Q: An isoleucine on one of the target's strands meets aromatic, aliphatic and charged side chains from this minibinder. It belongs to a PqqD family protein from a Gammaproteobacteria bacterium.

Target: MYPKQRDGITIQAVGDEMVVLDQDNDQIHQLNATASLILSHCDGEQSELMIADELVRQFDIDQGAAISDVQNAIVQLRELALVH

Starting binder: MSKLKDKRAYILPFAIALEFEDDADEFFELIDEYGDSESLSIFAKLFKEIAEKLGVEYDELKEFVKKKAKENGGSAREVVKRLVLLLAALEEQ

Backbone model:
Amino acid sequence: MYPKQRDGITIQAVGDEMVVLDQDNDQIHQLNATASLILSHCDGEQSELMIADELVRQFDIDQGAAISDVQNAIVQLRELALVH
Amino acid sequence: MSKLKDKRAYILPFAIALEFEDDADEFFELIDEYGDSESLSIFAKLFKEIAEKLGVEYDELKEFVKKKAKENGGSAREVVKRLVLLLAALEEQ
Repeated sequence: MYPKQRDGITIQAVGDEMVVLDQDNDQIHQLNATASLILSHCDGEQSELMIADELVRQFDIDQGAAISDVQNAIVQLRELALVH
Repeated sequence: MSKLKDKRAYILPFAIALEFEDDADEFFELIDEYGDSESLSIFAKLFKEIAEKLGVEYDELKEFVKKKAKENGGSAREVVKRLVLLLAALEEQ
């Protein structure tokens, strides 16, 4: 299941970071540059591997580390109800 | 090459104490004092970007946002919501 941003969140870029308003759950979240890139690619049409490839390109990190970081971030984003 | 520690994805909750116990005036005092901190720097950047797009001084924007937040409860949470929505509107043109 490809991760997809939940309808009803407001995402505002601030530099390379994001502030996310989840008014349905009355929550505000702060995402650093890496988490922001991951969330920005959660469109329901990209696998975690494809998102990890973007991390490798953007941040020049090891592919195995990128895959692990994306997997962990997606688990957290789902726990926070920011992605499906 | 690049280090995993330096590039890890990081999601922080909004500072809960600010949400329940601080009003708009206290929020801006914290931004003025601690806007370089990890937890508040994004809000200082958000405010600066809005002021630049509007072409207004910091104090002028601060007073406008405080007034708008107080019309709706006056909390630090309302300030952040107002700033986010304002920047989003400015970027859509």

How does the pair fit together?

A: That residue is the target's Ile28. The binder's opening loop and a short strand run along the target's Ile28 to Thr34, while its third and fifth helices cover the neighbouring strands. All structures and changes in binding here are computed, not measured. Each variant is made from, and compared with, the best design so far.

Q: Does L46K/V80M render the binder less effective?

A: Yes, far less, by prediction. In the binder's helices, Leu46 rests on the target's Val14 and Val80 on its Ile28. The variant has no reliable pose. A charge beside Val14 or a longer chain against Ile28 could be responsible.

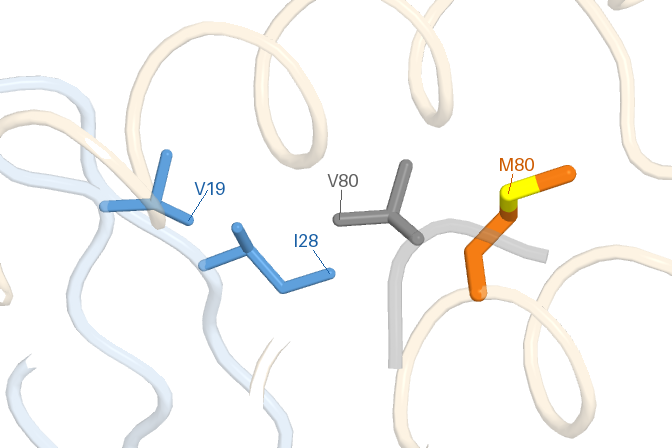
V80M laid onto the earlier pose near target Val19 and Ile28, with the old side chain gray, the new one orange and target residues blue. These views use one predicted model apiece and draw its polar contacts as dashes; a bond that most other predictions lack is treated as absent in the text.

Q: Is the binder improved by A9S/L12R?

A: It appears not; predicted binding hardly changes. In the binder's loop, Ser9 gives up alanine's contacts with target Thr34, Ala35 and Asp69. On its strand, Arg12 loses the backbone hydrogen bond to target Gln30 but forms a salt bridge with Glu17 and touches Asn32. The pose shifts, and gains may offset losses. Neither swap is kept.

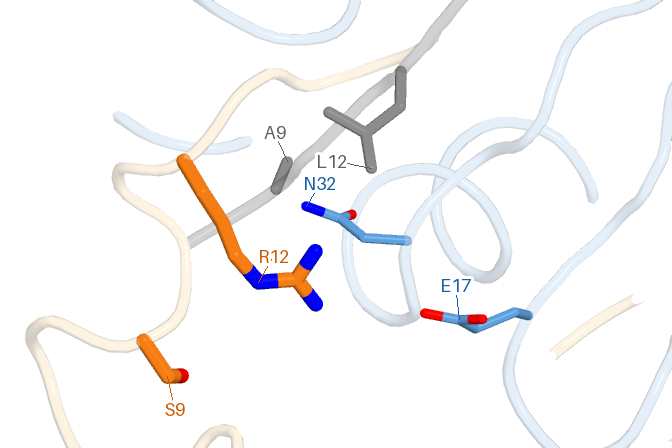
A9S/L12R near target Glu17 and Asn32, with the old binder laid onto the new pose.

Q: Would R8H/I42F be a step backward?

A: Yes, predicted binding worsens. Binder His8 keeps arginine's backbone bond to target Asn32. Phe42, in the third helix, covers the target's Val14, Met18, Val19 and Gln30 as isoleucine does, and adds Glu17. But binder Val80 and Val84 lose contact with target Ile28 and Leu21, so the ring may prop the surfaces apart.

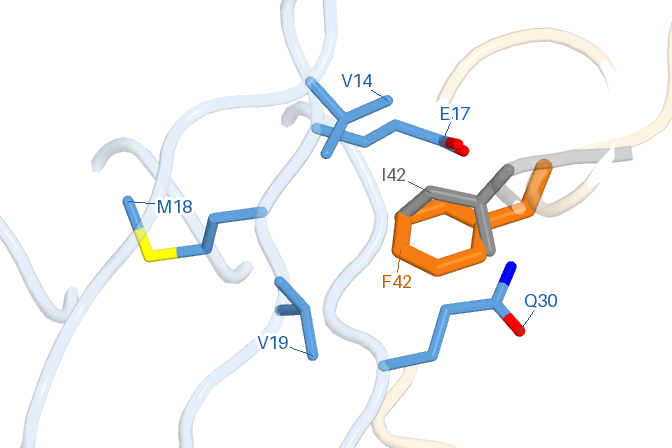
I42F among target Val14, Glu17, Met18, Val19 and Gln30.

Q: Does I11M/L46F make the binder less effective?

A: Yes, it is expected to bind less well, and its placement is uncertain. Binder Ile11 reaches from the strand into a largely hydrophobic pocket of target Leu31, Gln76, Leu77 and Leu80. Flexible methionine may fit less snugly, or Phe46 may crowd target Val14.

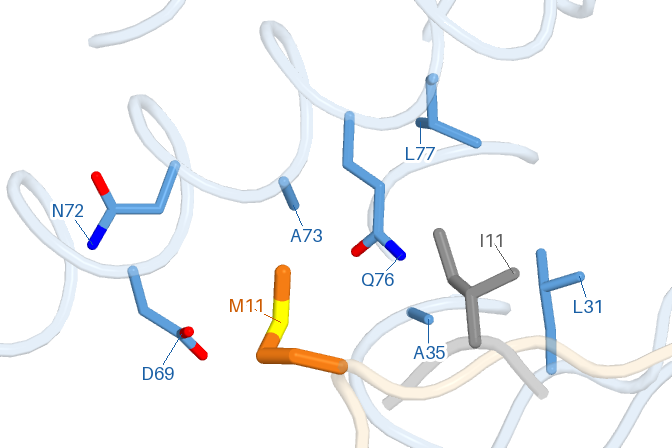
I11M laid onto the earlier pose near target Leu31, Gln76 and Leu77.

Q: Is the design improved by S2W/I42K?

A: It appears not; modelled binding worsens sharply, with no dependable pose. Binder Ser2, near the chain's start, has no lasting target contact. Suspicion therefore falls on Lys42, which would press a charge against the target's greasy Val14, Met18 and Val19.

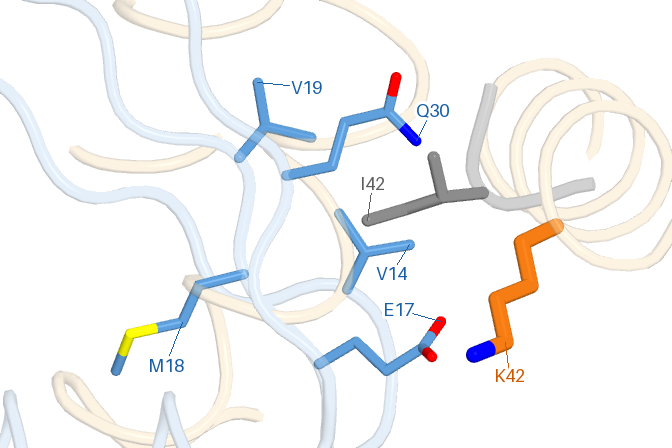
I42K laid onto the earlier pose near target Val14, Met18 and Val19.

Q: Would S2M/R77T set the binder back?

A: Yes, a long way in the predictions, and no clear pose emerges. Arg77, in the binder's fifth helix, bonds to both the backbone and the carboxylate of target Asp26 and leans on Ile28. Threonine is short and uncharged, making it a likelier cause than Met2.

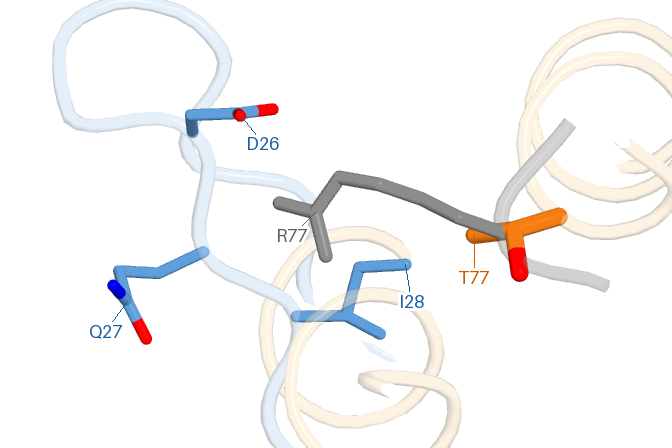
R77T laid onto the earlier pose near target Asp26, Gln27 and Ile28.

Q: Does A9I/A88P weaken the binder?

A: Yes, greatly, as modelled, leaving the pose unsettled. Branched isoleucine may not fit where binder Ala9 meets target Thr34 and Ala35. Proline could also distort the fifth helix where the backbone of Ala88 bonds to target Gln12.

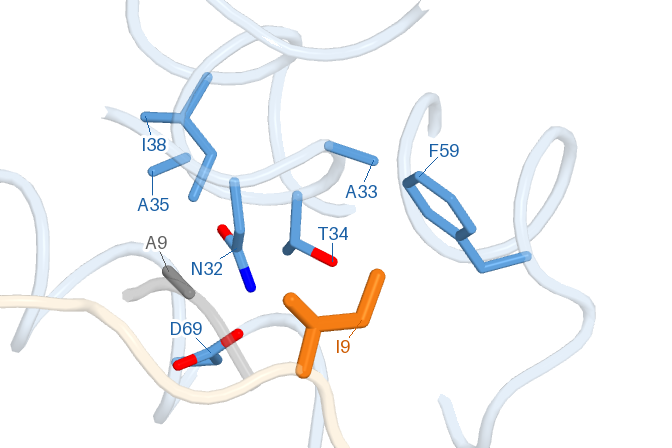
A9I laid onto the earlier pose near target Thr34, Ala35, Ile38 and Asp69.

Q: Is anything gained by R8K/L12V?

A: It appears not; predicted binding worsens and the pose becomes doubtful. Binder Arg8 and Leu12 hold target Asn32 and Gln30 through backbone bonds that lysine and valine could also make, so the contacts don't explain this.

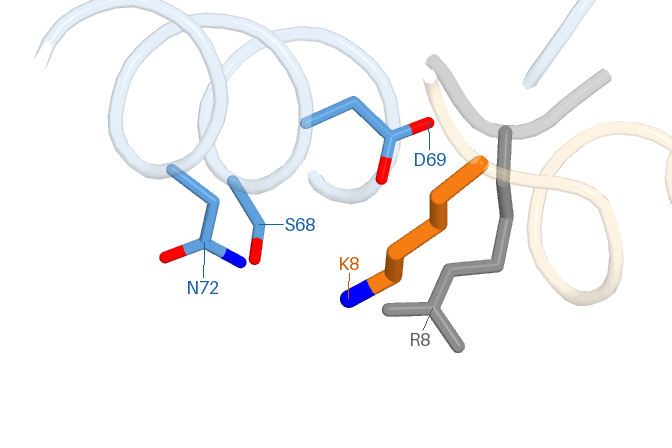
R8K near target Ser68, Asp69 and Asn72.

Q: Would K81N/L85Y be a step backward?

A: Yes, a large predicted one, without a trustworthy pose. Both original residues lie on target Leu21 from the binder's fifth helix, and Lys81 also pairs with target Asp26. Asparagine removes that charge, while tyrosine may be too bulky.

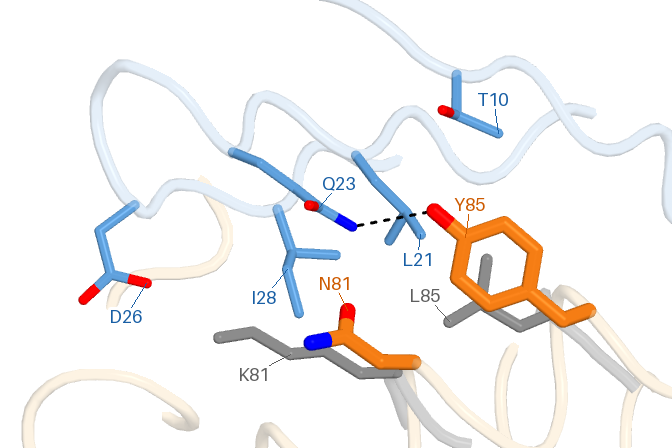
K81N/L85Y near target Thr10, Leu21, Gln23, Asp26 and Ile28.

Q: Does A9P/F43Y render the binder less effective?

A: No, it is predicted to be more effective. Binder Pro9 trades alanine's backbone bond to target Asp69 for broader packing on Thr34, Ala35, Ile38, Asp69 and Ala73. Its compact ring may fill this hollow and stiffen the loop. Tyr43, in the third helix, rests on target Val19 as phenylalanine does. The swaps share the credit, and both carry forward.

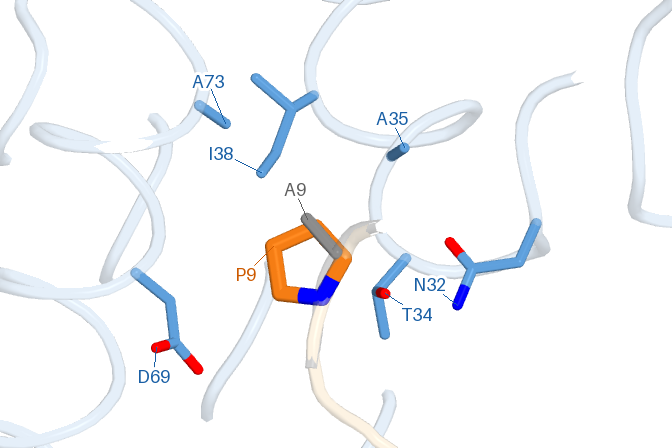
A9P among target Thr34, Ala35, Ile38, Asp69 and Ala73.

Q: Is the binder improved by I11F/V80L?

A: It appears not; computed binding is much worse, and no pose is convincing. Both swaps add bulk, binder Phe11 in the target's Leu31 pocket and Leu80 against its Ile28. Either spot may lack room.

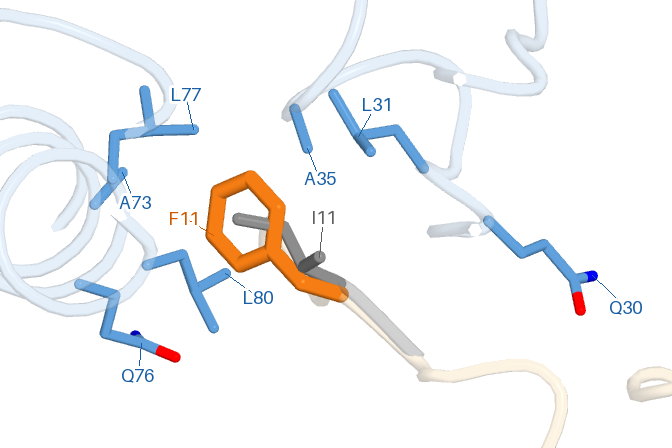
I11F near target Leu31, Ala73, Gln76, Leu77 and Leu80.

Q: Would D6Y/A88Q be a step backward?

A: No, a large predicted step forward. Binder Asp6 has no steady contact, whereas Tyr6 lies against target Thr34, Phe59 and Ile61 and hydrogen-bonds to Asp69. A ring with a polar tip suits that mixed surface, and binder Lys3 and Leu4 now settle on target Gln58 and Phe59. In the fifth helix, Gln88 bonds to target Gln12 and the backbone of target Ile11. Either swap may contribute, and both are kept.

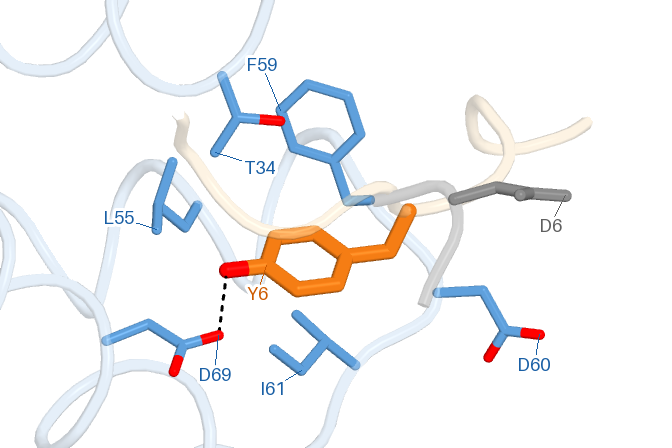
D6Y near target Thr34, Phe59, Ile61 and Asp69, with the old binder laid onto the new pose.

Q: Does Y6H/L12F make it less effective?

A: Yes, the prediction is weaker. Binder His6 still reaches target Phe59, Ile61 and Asp69 and adds a backbone bond to Asp60, but leaves Thr34. Binder Arg8 also loses a salt bridge to target Asp69. Phe12 meets target Gln30 as leucine does, so the smaller ring at position 6 seems the likelier cause.

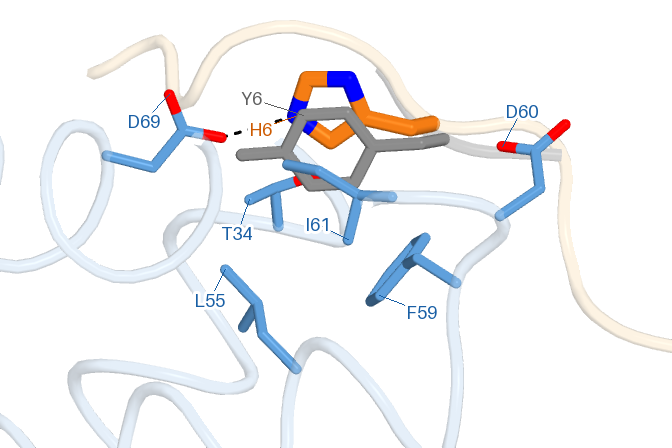
Y6H near target Thr34, Phe59, Asp60, Ile61 and Asp69.

Q: Is the design improved by Y43F/K81A?

A: It appears not; predicted binding falls steeply. Binder Phe43 only grazes target Val19, where tyrosine sits firmly. Ala81 still touches target Leu21 but cannot form lysine's salt bridge with Asp26. Either loss could matter.

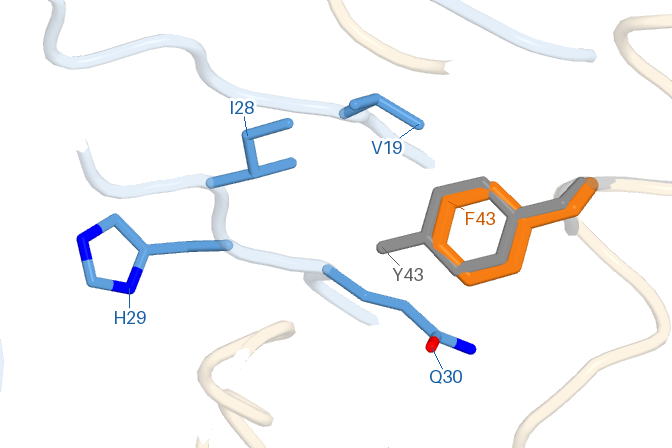
Y43F near target Val19, Ile28, His29 and Gln30.

Q: Would L4R/F14Y be a step backward?

A: Yes, modelled binding worsens despite added contacts. Binder Arg4 keeps leucine's hold on the target's Phe59 loop and gains a salt bridge with Asp16. Tyr14, in the first helix, keeps its backbone bond to target Ile28, but its ring moves to target Gln27, His29 and Leu80. Binder Tyr43 comes off target Val19, so the rearrangement may cost more than it brings.

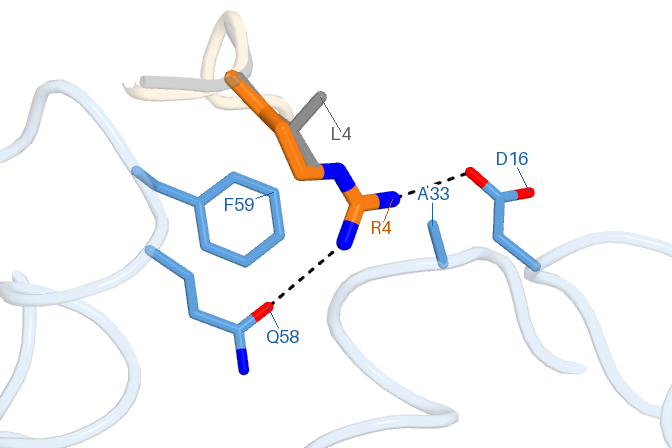
L4R near target Asp16, Ala33, Gln58 and Phe59.

Q: Does F14L/A17I render the binder less effective?

A: No, more effective, by prediction. Binder Leu14 preserves the backbone bond and packing at target Ile28. Ile17, in the same helix, just brushes target Gln30, and binder Pro13 gains contact with target His29, though Leu46 leaves target Val14. The helix may seat better, but the contacts leave the cause unclear. Both swaps carry forward.

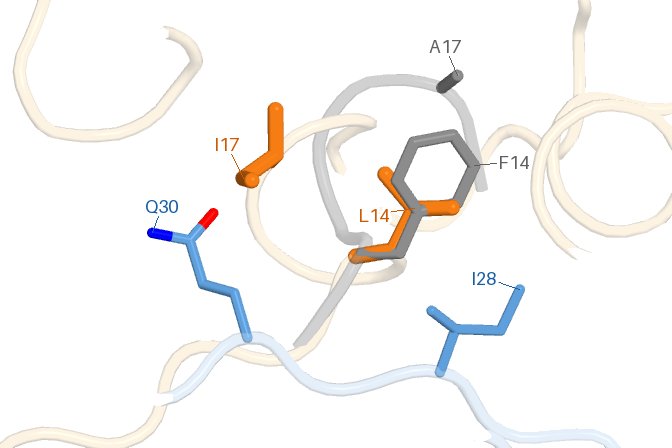
F14L/A17I near target Ile28 and Gln30.

Q: Is the binder improved by P13T/R77K?

A: It appears not; predicted binding is far worse. On the binder's strand, Thr13 keeps proline's packing on target His29 and adds a hydrogen bond. Lys77 reproduces arginine's contacts with target Asp26 and Ile28. The distant binder Lys3 and Leu4 lose bonds to target Val56 and Gln58, but the local contacts don't explain the drop.

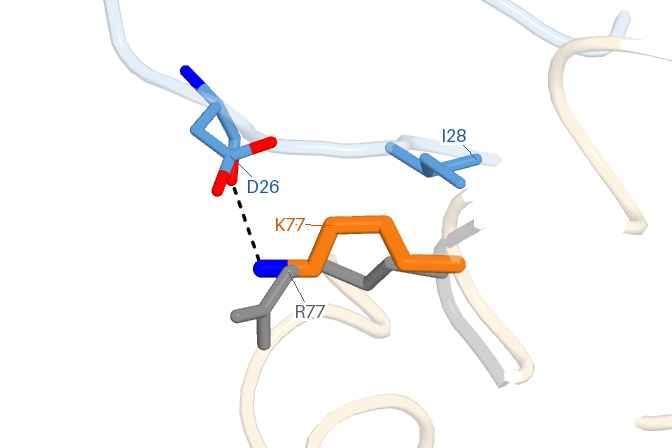
R77K beside target Asp26 and Ile28.

Q: Would K45R/V80I be a step backward?

A: No, in the predictions it is more like standing still. In the binder's third helix, Lys45 only skims target Val14, while Arg45 forms a salt bridge with Glu17. Ile80 meets target Ile28 as valine does. Binder Arg77 loses its bond to the backbone of target Asp26, and binder Glu78 approaches that like charge, perhaps cancelling the gain. Neither swap stays.

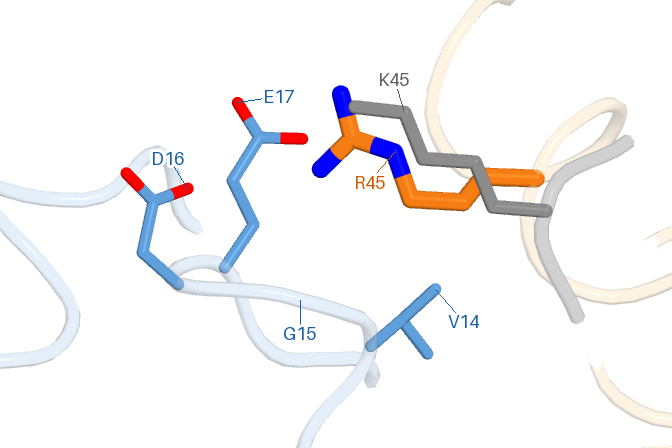
K45R near target Val14, Gly15, Asp16 and Glu17.

Q: Does L12P/R77K make the binder less effective?

A: Yes, much less, as computed. Binder Pro12 still touches target Gln30 but lacks the amide hydrogen for backbone pairing, and binder Leu14 loses its backbone bond to target Ile28. The strand edge may be loosening. Lys77 again keeps arginine's contacts, yet it appears in both this drop and that of P13T/R77K, so it remains a suspect.

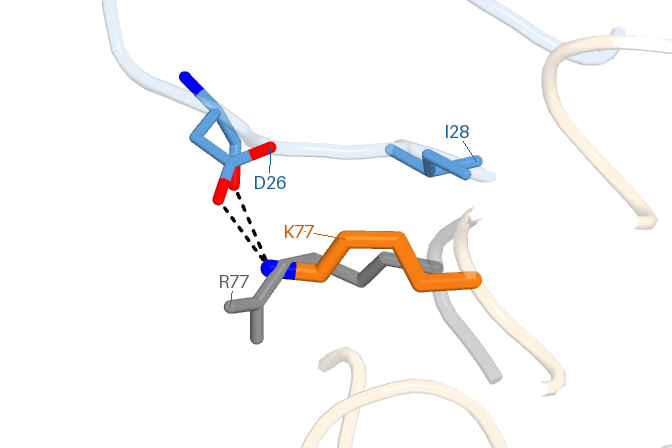
R77K next to target Asp26 and Ile28.

Q: Which design comes out best overall?

A: The one carrying D6Y/A9P/F14L/A17I/F43Y/A88Q. It is predicted to bind far better than the start, with a confidently modelled interface.

Final binder: MSKLKYKRPYILPLAIILEFEDDADEFFELIDEYGDSESLSIYAKLFKEIAEKLGVEYDELKEFVKKKAKENGGSAREVVKRLVLLLQALEEQ

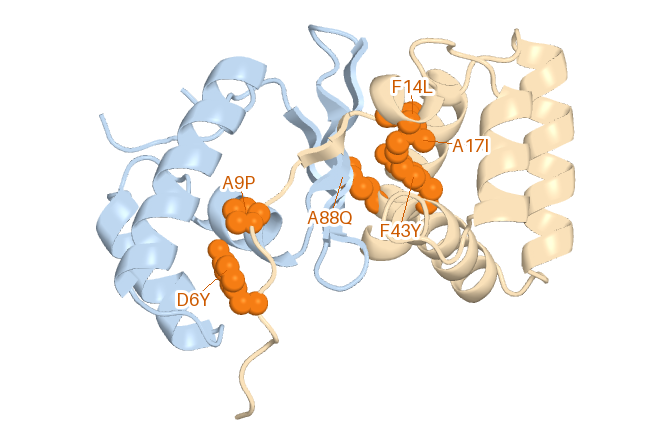
The whole final complex, with the target pale blue, the binder pale orange and side chains that differ from the start as orange spheres.

Q: What does this target want from a binder?

A: The predictions favor backbone pairing from binder positions 10, 12 and 14 to target Asn32, Gln30 and Ile28, with isoleucine at 11 in the Leu31 pocket. In the binder's loop, they favor tyrosine at 6 against target Phe59 and Asp69, and compact proline at 9 beside target Ala35.

The binder's helices do best with moderately sized hydrophobic side chains: Leu14 and Val80 on target Ile28, and Ile42 on the target's Val14 and Val19 patch, joined by Tyr43. Around these, binder Arg77 and Lys81 supply positive charge near target Asp26, and Gln88 hydrogen-bonds to target Gln12.

Because the swaps come in pairs, the cautions are inferences. The predictions discourage charge at binder positions 42 and 46, extra bulk at 11 and 42, proline at 12 or 88, and replacing Arg77 or Lys81. They also give no clear reward for extra salt bridges to target Asp16 or Glu17 when other contacts slip.